Biochemist: The target is NAD(P)H-dependent oxidoreductase subunit E from Planctomycetota, possibly just one domain of it, and the binder is an 82-residue minibinder.

Target: MARTLSDKARKEAEAMVKRFPHKDGALLNVFRIVERDMGYLDEDAVKISAEICGMPPAKAWGVFTFYTTFKTKNDGKYRMWVCSTLPCALSGSEQLYDHLKETLDCNEHGTTKDGLITLKKAECLGACGTAPCLQLEDDYYENLTRDKVDQLVTELKRGVARPAGYTQDP

Starting binder: SERRRLKRRLKRILRRILKLVKEGDKKRAKEALKRFSQFVRKSGFFSRDGRRYAREFFRNVKQGRLMPSPLEMTIEAILVNF

How does it sit?

Structural biologist: Every structure and binding outcome here is computed, not measured. The binder mainly uses helices 3 and 4. On helix 3, R48 and R52 pair with target D139 and D138, D49 pairs with target R32 and R36, and Y53 rests on target L28 and N29. The following loop lies against target F66. On helix 4, M73 meets target L27, L28 and V63, while V80 reaches target R19 and F20.

Biochemist: Suppose the first step swaps in Y53R, Q63R, M73Q and E76L. Would that be an upgrade for binding?

Structural biologist: No, a large predicted downgrade, so the starting design remains the incumbent. The variant has no reliable placement, leaving its contacts unknown. Y53 and M73 both cover target L28, and polar replacements may suit that greasy surface poorly, but no single substitution can be blamed.

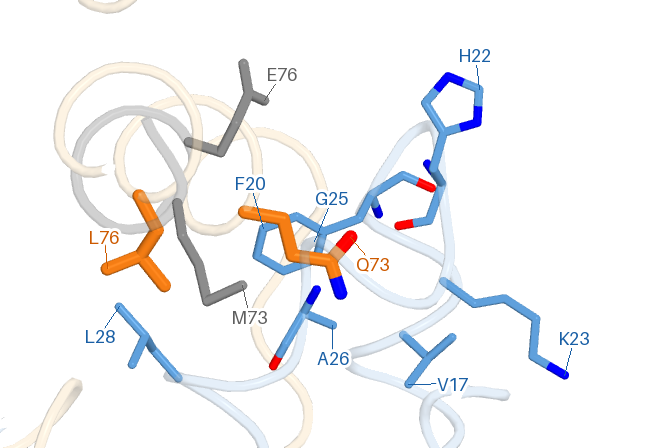
M73Q and E76L near target F20, H22 and L28, with the variant laid onto the earlier pose, old side chains gray, new ones orange and target residues blue. Only one of the repeated predictions is pictured each time, with dashes for its possible hydrogen bonds; the text follows the consensus of the predictions, so the two can differ.

Biochemist: Would the binder bind better or worse after Q63R, R65K and M73I?

Structural biologist: Better, in the prediction, and all three carry forward. Q63 only grazes target E123, whereas R63 forms a salt bridge with it. K65 keeps the arginine's hold on target F66. I73 touches target L27 but gives up methionine's other contacts, while binder L71 gains target F66. The new charge pair is a plausible contributor, though it is not isolated.

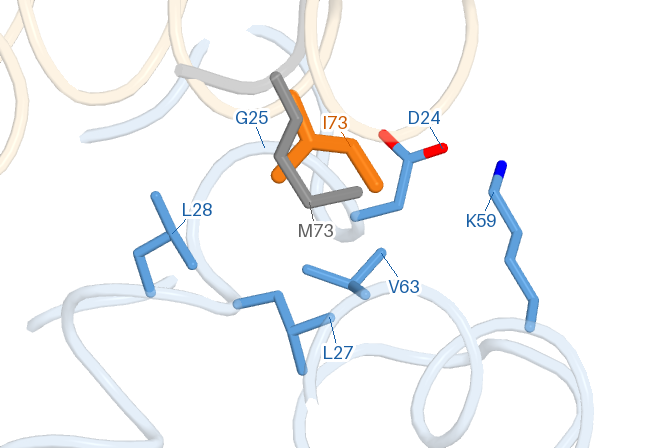
M73I beside target L27, L28 and V63.

Biochemist: Is the R55F and V80F variant worth synthesizing if my goal is tighter binding?

Structural biologist: No, it is predicted to bind worse, and the incumbent stays. On helix 3, F55 lies against target L125 and Q135 but loses arginine's salt bridge to target D169. F80 spreads beyond target F20 to M16, R19 and N29. Perhaps the added packing cannot repay the lost charge pair.

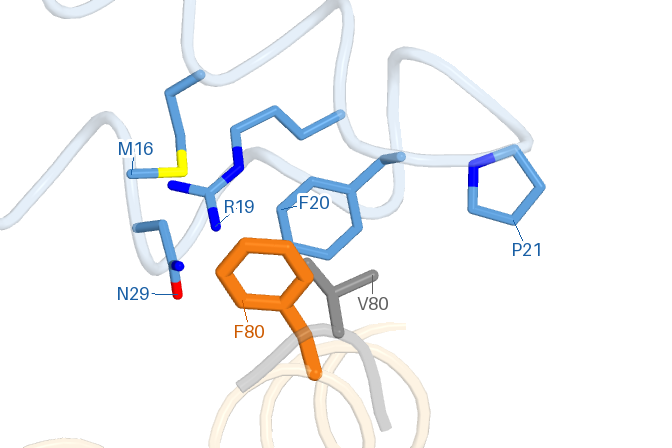
V80F among target M16, R19, F20 and N29.

Biochemist: Tighter or looser after R41E, R48K and N60H?

Structural biologist: Much looser, by prediction, so none is kept. K48 still touches target D138 but without arginine's salt bridge. H60 gains a hydrogen bond to the backbone of target F66 as binder K65 loses its own. E41, on helix 2, skims target P170 as arginine does. Weaker attraction to this acidic part of the target may contribute.

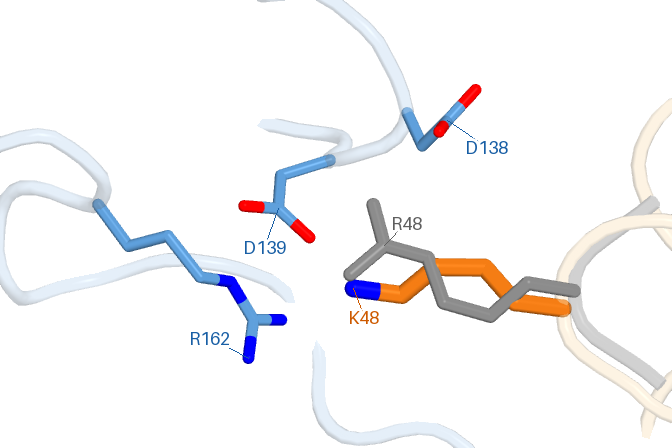
R48K near target D138, D139 and R162.

Biochemist: Following S37A, how does the binder compare with the incumbent?

Structural biologist: It is expected to bind comparably, and the incumbent stays. Neither serine nor alanine at this helix 2 position keeps a consistent target contact, so the hydroxyl probably offers little here.

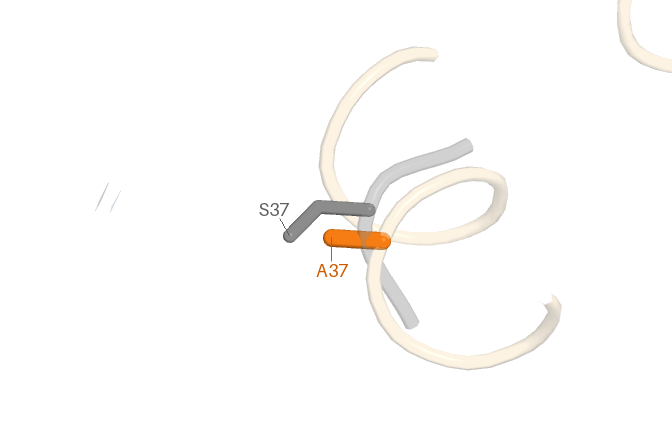
S37A, with no target residue close enough to be drawn.

Biochemist: Suppose we swap in R41M, K62I, S69H and I73W. An upgrade?

Structural biologist: No, a large computed downgrade, with no dependable pose, and the set is dropped. In the incumbent, K62 leans on target C124 and I73 on target L27, while R41 and S69 hardly reach the target. Tryptophan could be too bulky at 73, but that is conjecture among four changes.

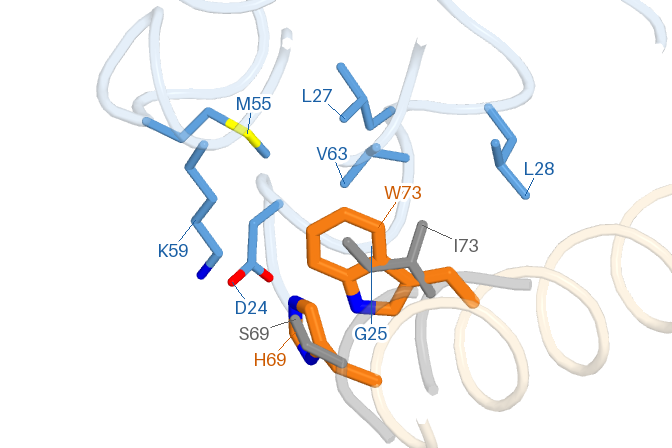
I73W and S69H near target L27, L28, K59 and V63.

Biochemist: Better or worse after Y53E, R59E, R63F and A77L?

Structural biologist: Far worse, the prediction says, and the incumbent holds. No convincing arrangement emerges, so I can only describe what is replaced. R59 hydrogen-bonds to target Q135, Y140 and the C124 backbone, and R63 pairs with target E123. Glutamate and phenylalanine cannot donate those bonds. Y53 and A77 both sit on target L28, where charge or added bulk may also hurt.

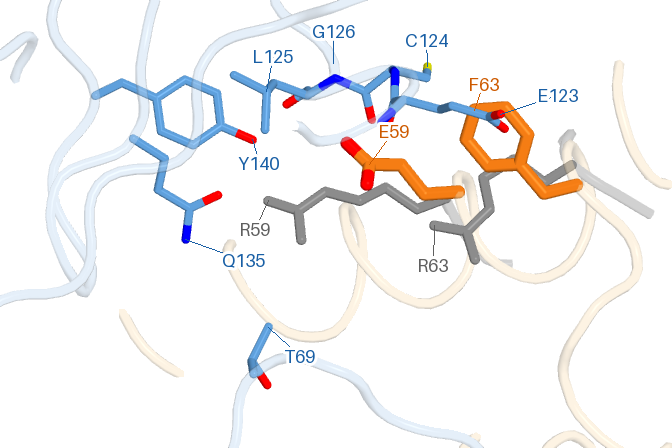
R59E and R63F near target E123, C124, Q135 and Y140, with the variant laid onto the earlier pose.

Biochemist: Is P70E worth synthesizing for tighter binding?

Structural biologist: Probably not; predicted binding looks unchanged, so proline stays. Early in helix 4, glutamate lies against target V63 and F66 just as proline does, presumably through its hydrocarbon stem. New contacts from binder E56 to target T68 and binder E76 to target H22 bring no evident benefit.

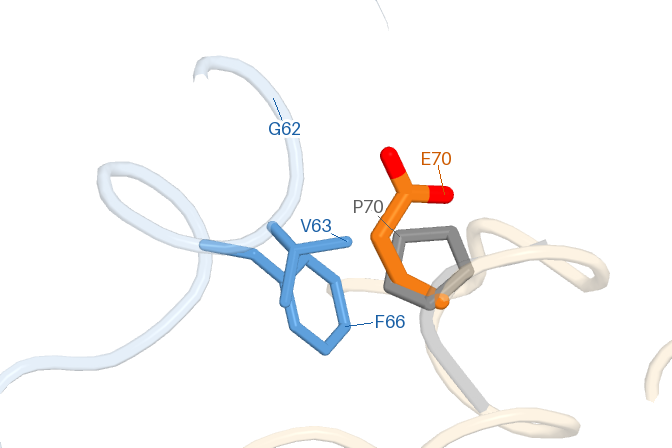
P70E beside target G62, V63 and F66.

Biochemist: Tighter or looser with Y53V, K62D and A77E?

Structural biologist: Much looser, as modelled, and none carries forward. The binder finds no trustworthy position. Valine removes the ring covering target L28 and N29, E77 brings charge where alanine meets that same leucine, and D62 replaces the lysine resting on target C124. Any of these could be responsible.

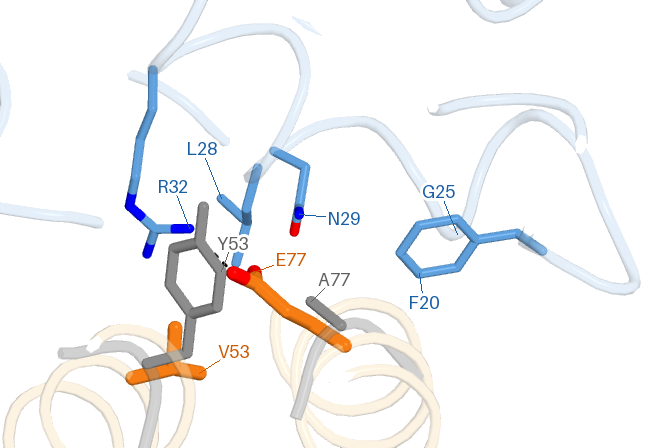
A77E and Y53V near target F20, L28, N29 and R32.

Biochemist: Following R41F, R48Y and V80Y, how does it compare?

Structural biologist: It is predicted to bind worse than the incumbent, which stays. F41 finds target C124 and G126, and Y80 extends from target F20 to M16 and R19, hydrogen-bonding to the latter. Y48 trades the salt bridge with target D138 for packing and a backbone hydrogen bond. Again, rings replacing arginines add contacts without helping, possibly because charge matters more here.

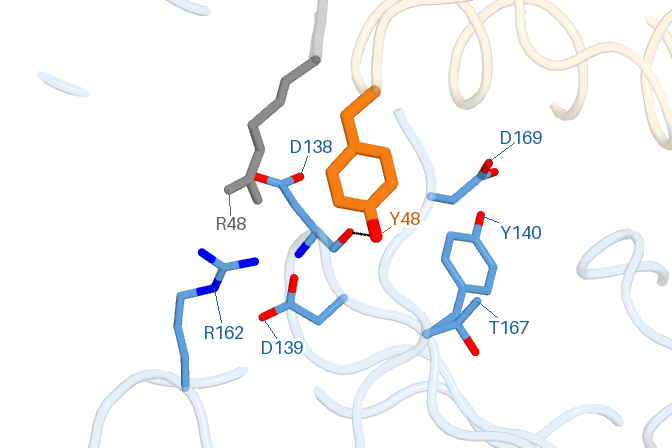
R48Y near target D138, D139, Y140 and R162.

Biochemist: Suppose R41I goes in alone. Would that be an upgrade?

Structural biologist: No, a predicted downgrade, so arginine stays. R41 only brushes target P170, and I41 only brushes target G126, so the contacts don't explain it. Longer-range attraction to the acidic surface might, which would fit all the earlier variants lacking R41.

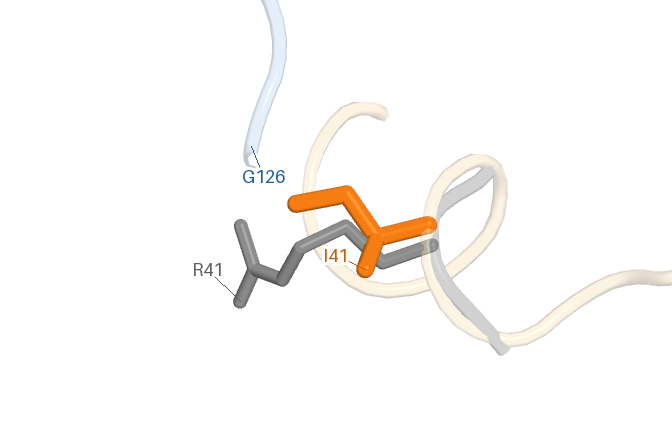
R41I near target G126, with the old binder laid onto the new pose.

Biochemist: Would it bind better or worse after T74G?

Structural biologist: Far better, by prediction, and this becomes the incumbent. On helix 4, threonine presses on target L28 and hydrogen-bonds to target Y67. Glycine scarcely touches either, and binder P70 loses target V63. Lost contacts don't explain a gain. Glycine usually costs helix stability, but removing a crowded, branched side chain may let this helix seat more comfortably.

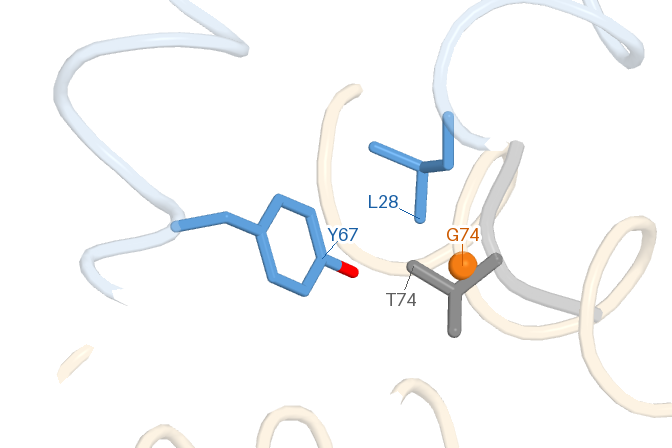
T74G beside target L28 and Y67.

Biochemist: Is D49Y worth synthesizing?

Structural biologist: No, it is expected to bind worse, so aspartate is retained. D49 forms a salt bridge with target R32, whereas tyrosine merely lies against it, and binder Y53 loses its packing on target N29. The negative charge probably matters, especially with binder R52 also close to that target arginine.

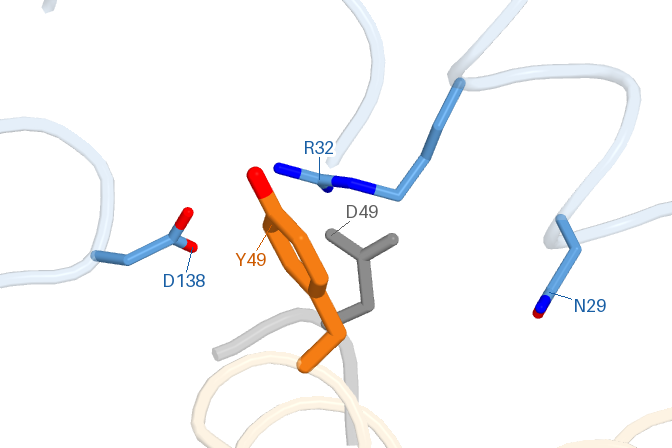
D49Y near target N29, R32 and D138.

Biochemist: Tighter or looser after Y53F and F58Y?

Structural biologist: Tighter, in the prediction, and both carry forward. F53 sheds tyrosine's hydrogen bonds to the target backbone but still covers target L28, N29 and R32, suggesting the ring matters more than the hydroxyl. Y58, also on helix 3, keeps target L125 and adds P170, while binder R51 gains a salt bridge to target D169. The credit cannot be divided.

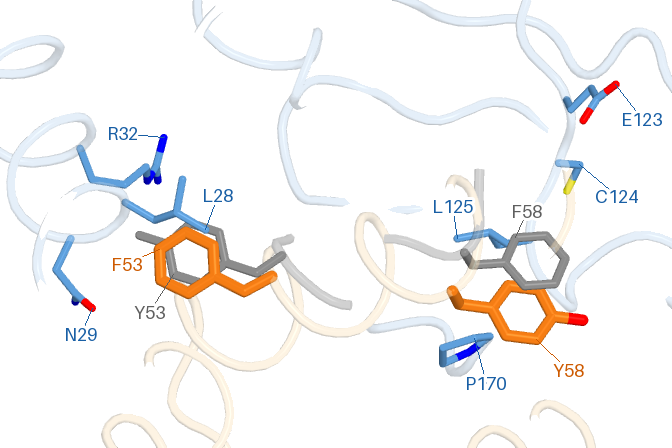
Y53F and F58Y with target L28, N29, R32, L125 and P170.

Biochemist: Following S37A, K42N, S43F and P70L, how does it compare with the incumbent?

Structural biologist: It is predicted to bind better, and all four are kept. L70 preserves proline's contacts with target F66 and Y67 and adds V63, a natural fit for leucine. S37 now touches target P170, and A37 meets target L125 instead. N42 and F43 come just within reach of target P170, where their predecessors have no lasting contact. S37A alone made no difference in an earlier background, but nothing isolates the cause here.

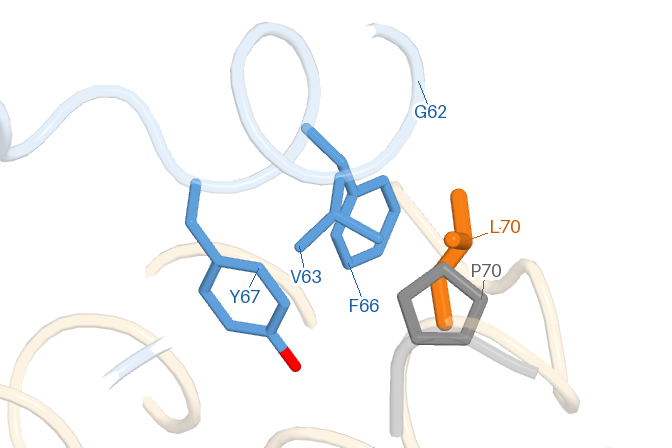
P70L beside target V63, F66 and Y67.

Biochemist: Which design comes out best overall?

Structural biologist: That one, with a confidently modelled interface and predicted binding far better than the start. It carries S37A, K42N, S43F, Y53F, F58Y, Q63R, R65K, P70L, M73I and T74G.

Final binder: SERRRLKRRLKRILRRILKLVKEGDKKRAKEALKRFAQFVRNFGFFSRDGRRFAREFYRNVKRGKLMPSLLEIGIEAILVNF

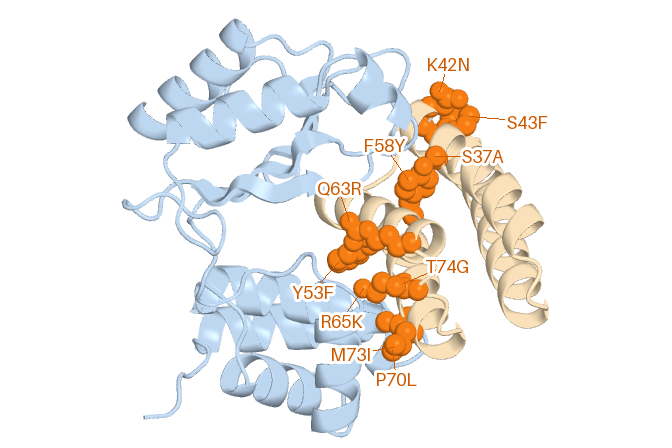
The whole final complex, target pale blue and binder pale orange, with side chains that differ from the start as orange spheres.

Biochemist: So what does this target want from a binder?

Structural biologist: The predictions favor arginines facing its acidic side. In the final model, binder R41 pairs with target E142, R48 with target D138 and D139, R51 with target D169, R52 with target E137 and D138, and R63 with target E123. Binder R55 and R59 add hydrogen bonds, and D49 supplies a negative charge for target R32 and R36.

They also favor nonpolar cover for target L28, V63 and F66, from an aromatic ring at binder 53 and aliphatic residues at 70, 73 and 77, although 70 tolerates glutamate. A ring at binder 58 covers target L125, and binder V80 meets target F20. Glycine at 74 gives the largest predicted gain from a lone substitution.

The clearest things to avoid are isoleucine at 41, tyrosine at 49 and a return to threonine at 74. The predictions also disfavor replacing R48, R55 or R59, removing the ring at 53, and enlarging 77 or 80, though that evidence comes only from combined substitutions.